The target is PurS, a subunit of bacterial phosphoribosylformylglycinamidine synthase, an enzyme of purine synthesis. Its site combines the face of a helix with the exposed edge of a neighbouring strand.

Target sequence: MKVTVNVFLKNGVLDPAGKATEHALKSLGFSGVNGVRIGKQIILNLSDNSSDEDIKTMCEELLANTVIEDYEIIKG

Starting minibinder, 81 residues: SRRRRKRSLYRRFLRLVKNPSADAARDFARDASELRREAARGGSADDRELVETLSALIPLAKEMMPAPPNVRWKMEVNGLQ

Backbone model:
């Protein structure tokens, strides 16, 4: 089964790339931008019998630094 | 002009986030580094802002150059309608 994990910095953590991207968008005329987060999307191909607990463990132990990052799990 | 180069670089960066390419990332990092060096010799607030912005974008573009096929970059933008 396909599992997508999106990893982003937590709100309140300094994100220079996000801030620079926000500025670039405003400079191009998109003045309504109120924040940008840049992160990674990790695509997992797992066996159909993989448990939600295993996927969560992968995220918390390996894929995200949970001190400074949040993640979301999207199946399919 | 510097304004034209800046706007071109910003559009190229946004395209990199959506459609990563090693060649485009390398070209961006090279051209952005050159503009950053020029701006660093200026003293205006616009020069300082340009240096700050490019200094944040260049490392991210360099990370995109060797991106593995199972990892994609995602940008979440708030406030657009």
């Amino acid at each position: 089964m396909k599992v997508t994990v999106n990893v982003f910095l937590k709100n309140g953590v300094l994100d220079p790339a996000g801030k620079a991207t926000e500025h670039a968008l405003k400079s191009l005329g998109f003045s309504g931008v109120n924040g940008v987060r840049i992160g990674k999307q990790i695509i997992l191909n797992l066996s159909d019998n993989s448990s939600d607990e295993d996927i969560k463990t992968m995220c918390e132990e390996l894929l995200a630094n949970t001190v400074i990052e949040d993640y979301e799990i999207i199946k399919g | 002009s510097r304004r034209r180069r800046k706007r071109s670089l910003y559009r190229r960066f946004l395209r990199l986030v959506k459609n990563p390419s090693a060649d485009a990332a390398r070209d961006f990092a090279r051209d952005a580094s050159e503009l950053r060096r020029e701006a660093a010799r200026g003293g205006s607030a616009d020069d300082r802002e340009l240096v700050e912005t490019l200094s944040a974008l260049i490392p991210l573009a360099k990370e995109m150059m060797p991106a593995p096929p199972n990892v994609r970059w995602k940008m979440e933008v708030n406030g657009l309608q």

The binder lays its first and third helices against the target helix and pairs a strand with the target's strand edge. All structures and effects described here are computed predictions, untested by experiment.

Problem: In the starting design, what does the swap L57->F in the third helix do?

Solution: It is predicted to boost binding. Leucine touches target A20, while phenylalanine also reaches T21 and A24, whose small side chains probably leave room for the ring. Binder E63 gains a salt bridge to target K40, and binder N70 a hydrogen bond to the backbone of target I43. This becomes the working design.

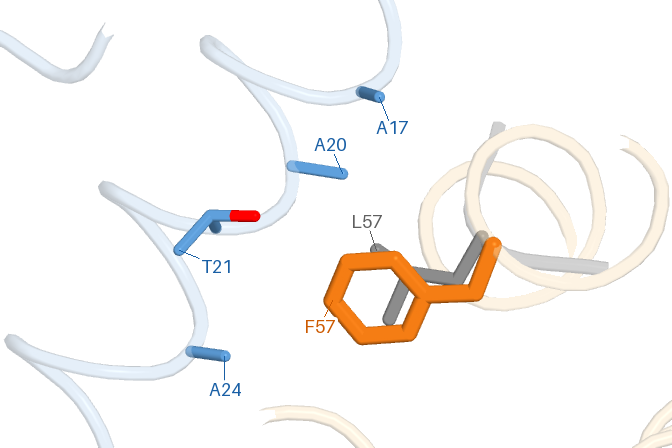
L57->F beside target A17, A20, T21 and A24, with the old side chain gray, the new one orange and target residues blue. The close-ups each come from a single predicted structure, whose polar contacts are dashed; the text goes by what most predictions agree on, which may be fewer bonds.

Problem: What about F57->S at the same position?

Solution: Binding is far less likely, by the model, which cannot place the binder reliably. Small, polar serine presumably leaves uncovered the patch formed by target A20, T21 and A24. F57 stays.

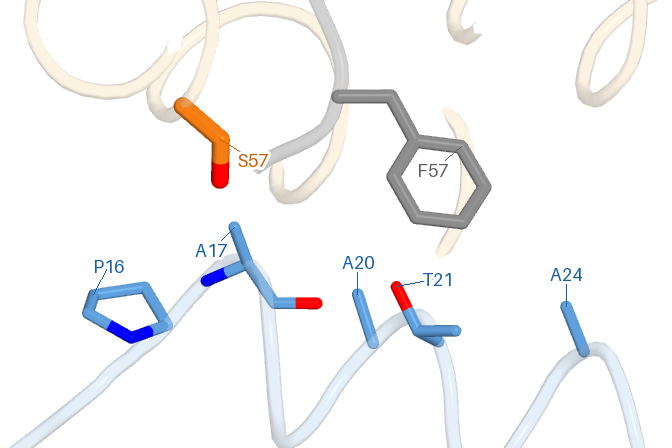
F57->S, laid onto the earlier design's pose, near target A20, T21 and A24.

Problem: How does M65->E, late in the third helix, fare?

Solution: This swap is predicted to boost binding and joins the working design. Neither side chain has a lasting contact with the target, so contacts do not explain the gain. Glutamate may simply suit an exposed position.

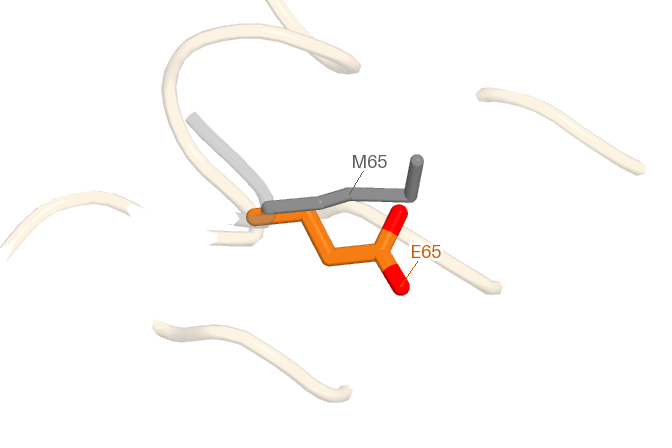
M65->E, with no target residue close enough to draw.

Problem: What follows from N70->D, in the loop before the binder's strand?

Solution: The variant is less likely to bind, by the model. Aspartate keeps the backbone pairing with target I43 but loses asparagine's additional hydrogen bond and packing there, plausibly because its side chain cannot donate a hydrogen bond. N70 is retained.

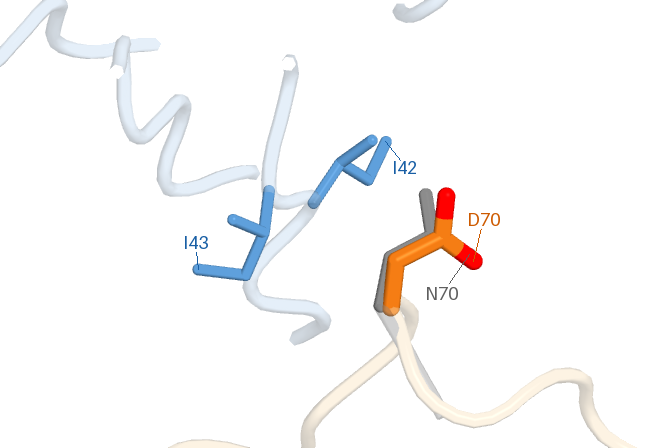
N70->D beside target I42 and I43.

Problem: Does M75->L in the binder's strand matter?

Solution: Predicted binding is about unchanged. Methionine rests against target V36, whereas leucine meets T21 and I38, apparently an even trade in hydrophobic packing. The working design keeps M75.

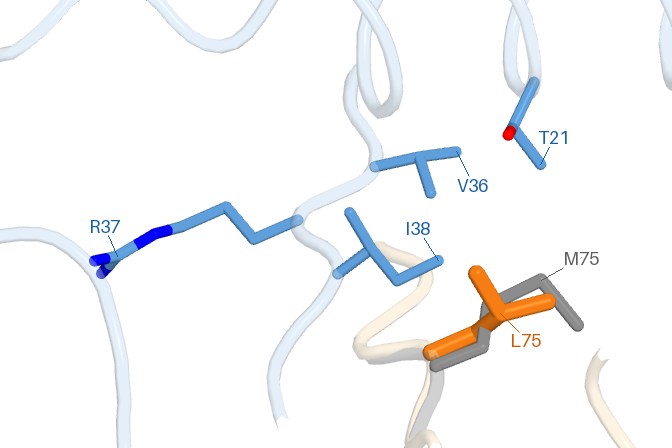
M75->L among target T21, V36, R37 and I38.

Problem: What does Y10->S + L14->F do in the first helix?

Solution: The pair is predicted to diminish binding sharply and is dropped. Binder Y10 covers target A24, S27 and L28, and binder L14 meets target L25, but the variant has no dependable placement. Losing one ring, adding the other, or both could be responsible.

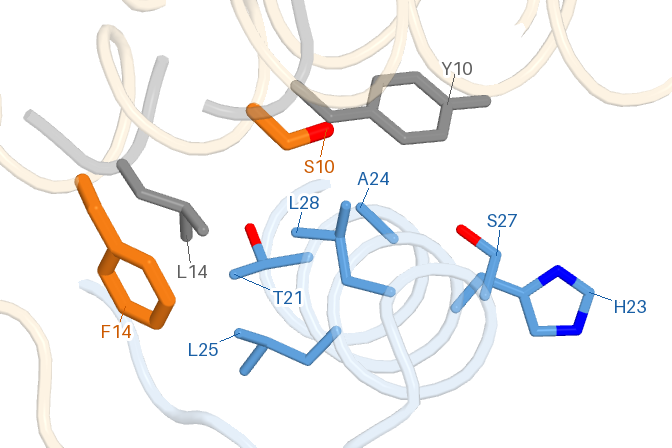
Y10->S + L14->F facing target A24, L25, S27 and L28.

Problem: What happens with V17->A + F57->W?

Solution: By the model, this design is much less likely to bind, and its position on the target is uncertain. In the working design, V17 only grazes target I38, while F57 sits against the target helix. Tryptophan may be too bulky there, though the trial does not separate the swaps. Neither is kept.

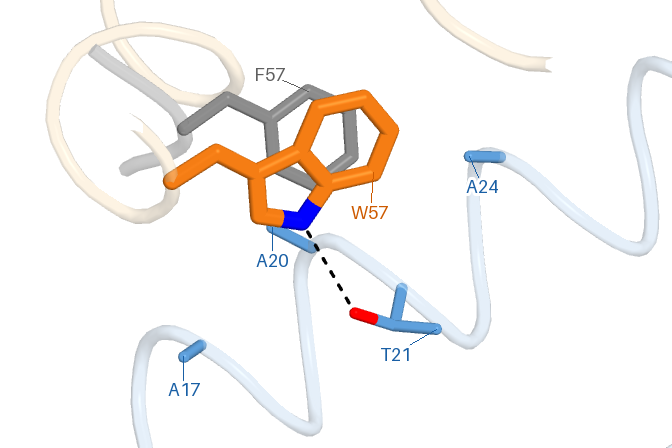
F57->W beside target A17, A20, T21 and A24.

Problem: How does L14->Q fare on its own?

Solution: It is predicted to diminish binding greatly, and no convincing complex emerges. Leucine's contact with target L25 is hydrophobic, and a polar amide is probably costly to bury there. L14 stays.

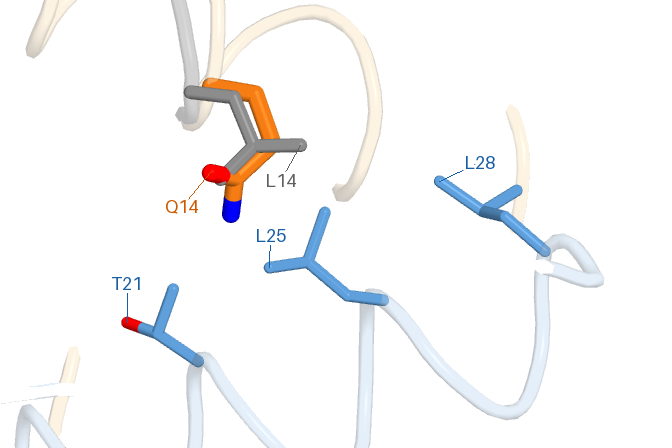
L14->Q near target T21, L25 and L28.

Problem: What does V71->L do at the start of the binder's strand?

Solution: The model makes binding less likely, so valine remains. Both side chains lie against target K40, but binder A56 loses touch with target P16. Valine's branching near the backbone favors strands, and leucine may shift the fit.

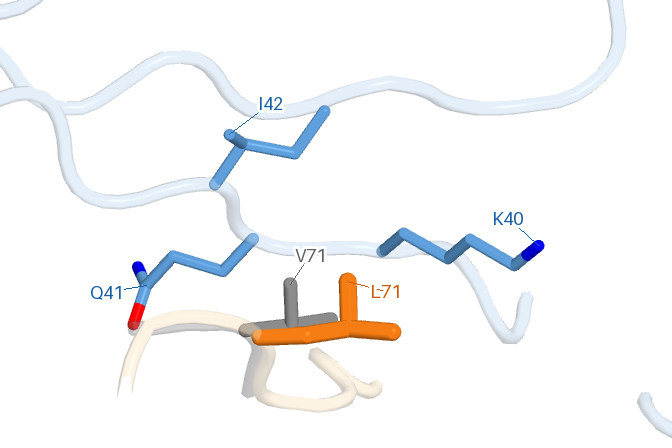
V71->L beside target K40, Q41 and I42.

Problem: What comes of R7->M + K74->L?

Solution: Together they are predicted to boost binding, and both enter the working design. Methionine gives up arginine's hydrogen bond to the backbone of target S27 but lies against S27 and L28. Leucine keeps lysine's backbone pairing with target G39 and contact with F8, adding packing on N6, G39 and Q41. Broader nonpolar contact may help, but neither swap can be credited alone.

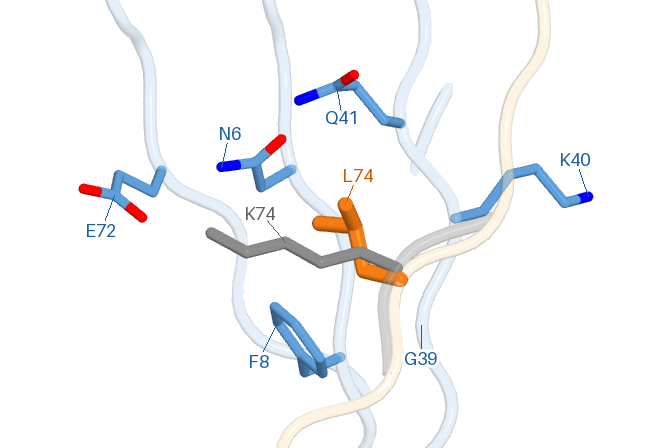
K74->L among target N6, F8, G39 and Q41.

Problem: What is the effect of M7->R + L14->F?

Solution: Binding becomes far less likely, by the model, and the pair is discarded. Arginine regains its bond to target S27. Phenylalanine spreads beyond target L25 to T21, A24 and L28, yet binder N70 loses a hydrogen bond to target I43, and binder V71 leaves target K40. The ring may be disturbing the fit, although it is not tested alone.

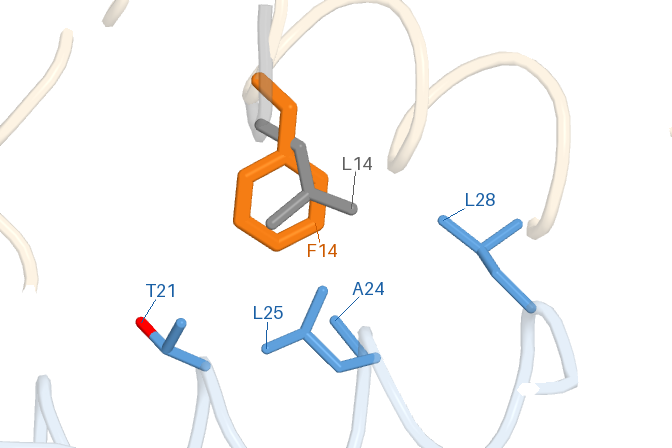
L14->F against target T21, A24, L25 and L28.

Problem: And M7->R + L14->F + N78->D, which also changes the strand's end?

Solution: This too is predicted to diminish binding greatly and is set aside. Binder R7 and F14 make the same contacts as in the previous trial. Aspartate preserves backbone pairing with target N34 and G35 and adds packing on G35, while binder E63 loses its salt bridge to target K40. Every variant with F14 has fared badly, making it the likeliest cause.

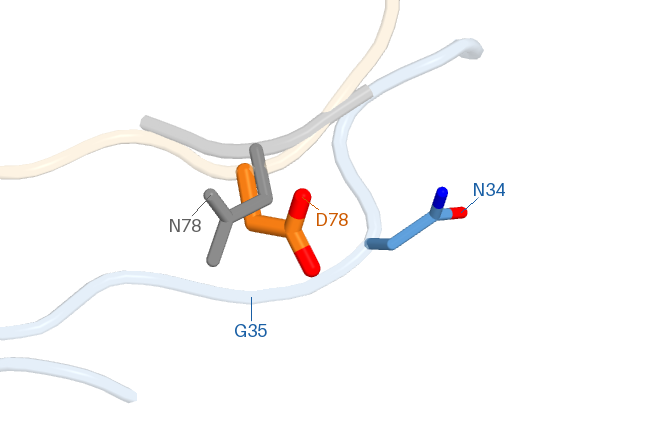
N78->D beside target N34 and G35.

Problem: What does M7->R + P66->A + L74->K do?

Solution: The result is more likely to bind, by the model, and becomes the working design. Binder R7 again bonds to target S27, and K74 keeps the pairing with target G39 and contact with Q41, though it packs less widely than leucine. With both reverted, only P66->A distinguishes this from the earlier M65->E design, so it accounts for the gain over that one. Neither residue at position 66 steadily touches the target; alanine may support the third helix better than proline.

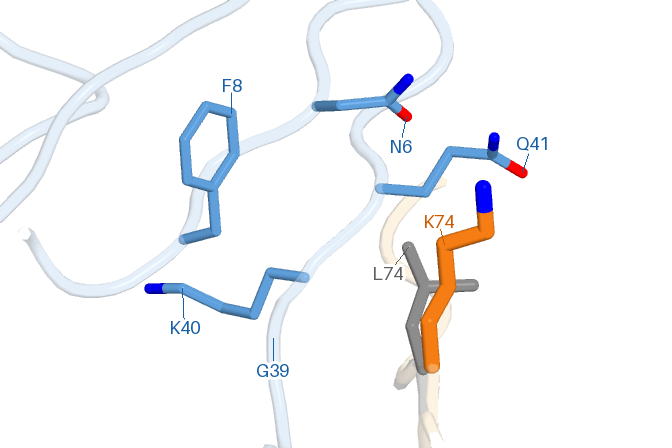
L74->K among target N6, F8, G39 and Q41.

Problem: How does K6->R + F57->M fare?

Solution: Predicted binding holds about level, and neither swap is adopted. Binder position 6 loses a marginal contact with target S27. Methionine touches only target A20, as leucine does, so phenylalanine's reach to T21 and A24 may not be the whole reason for its earlier gain.

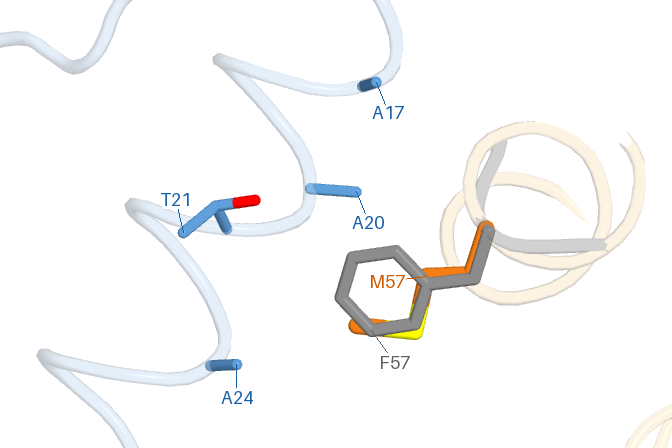
F57->M beside target A17, A20, T21 and A24.

Problem: What about G79->T, in the loop after the strand?

Solution: The model finds binding about as likely as before, and G79 stays. Either residue only brushes target G32 and N34. Binder L80 gains a backbone hydrogen bond with target G32 and contact with N34, without evident benefit.

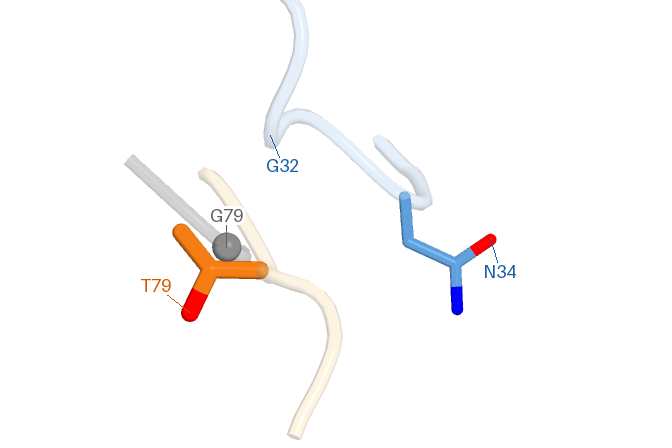
G79->T near target G32 and N34.

Problem: What follows from V71->N?

Solution: It is predicted to diminish binding severely and is not kept. Valine's contact with target K40 disappears, as do the hydrogen bonds from binder N70 to target I43. Asparagine is polar and less suited to strands, so this end of the pairing probably frays. A new salt bridge from binder E76 to target R37 does not compensate.

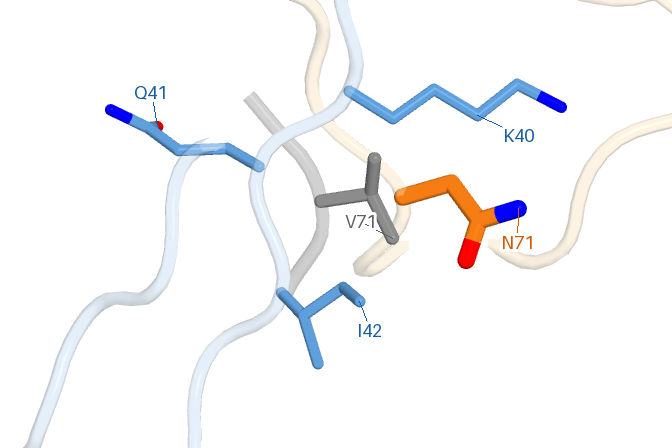
V71->N beside target K40, Q41 and I42.

Problem: What does M75->R do?

Solution: The design is much less likely to bind, by the model, so M75 remains. Methionine nestles against target T21 and V36, whereas arginine only skims R37 and I38. Since leucine is tolerated, this largely nonpolar spot probably disfavors a charge.

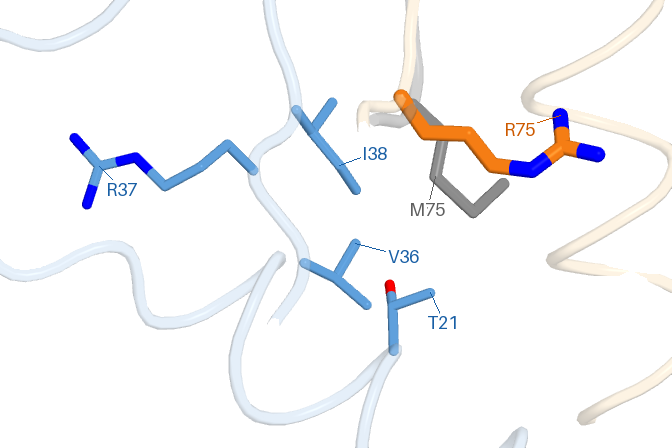
M75->R among target T21, V36, R37 and I38.

The best design overall carries L57->F + M65->E + P66->A and is far more likely to bind than the start, by the model.

Final sequence: SRRRRKRSLYRRFLRLVKNPSADAARDFARDASELRREAARGGSADDRELVETLSAFIPLAKEMEAAPPNVRWKMEVNGLQ

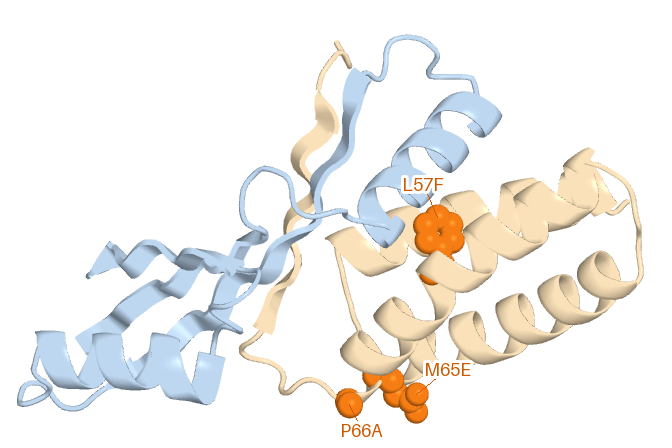
The final complex, with the target pale blue, the binder pale orange and the side chains changed from the start as orange spheres.

Against this target, the predictions favor hydrophobic side chains of fitting size along the target helix. Binder position 57 suits phenylalanine over target A20, T21 and A24, with methionine apparently tolerated. Position 14 suits leucine against target L25, and position 75 takes methionine or leucine between the target's helix and strand.

They also favor backbone pairing along the strand edge from target N34 to I43, secured by a hydrogen-bond donor at binder N70 and strand-forming valine at V71. Away from the interface, they prefer glutamate at binder position 65 and alanine at 66.

The choices to avoid in the binder are polar or charged residues at 14, 57, 71 and 75, aspartate at 70 and leucine at 71. Phenylalanine at 14, tryptophan at 57 and serine at 10 also look unfavorable, though each appears only alongside other swaps.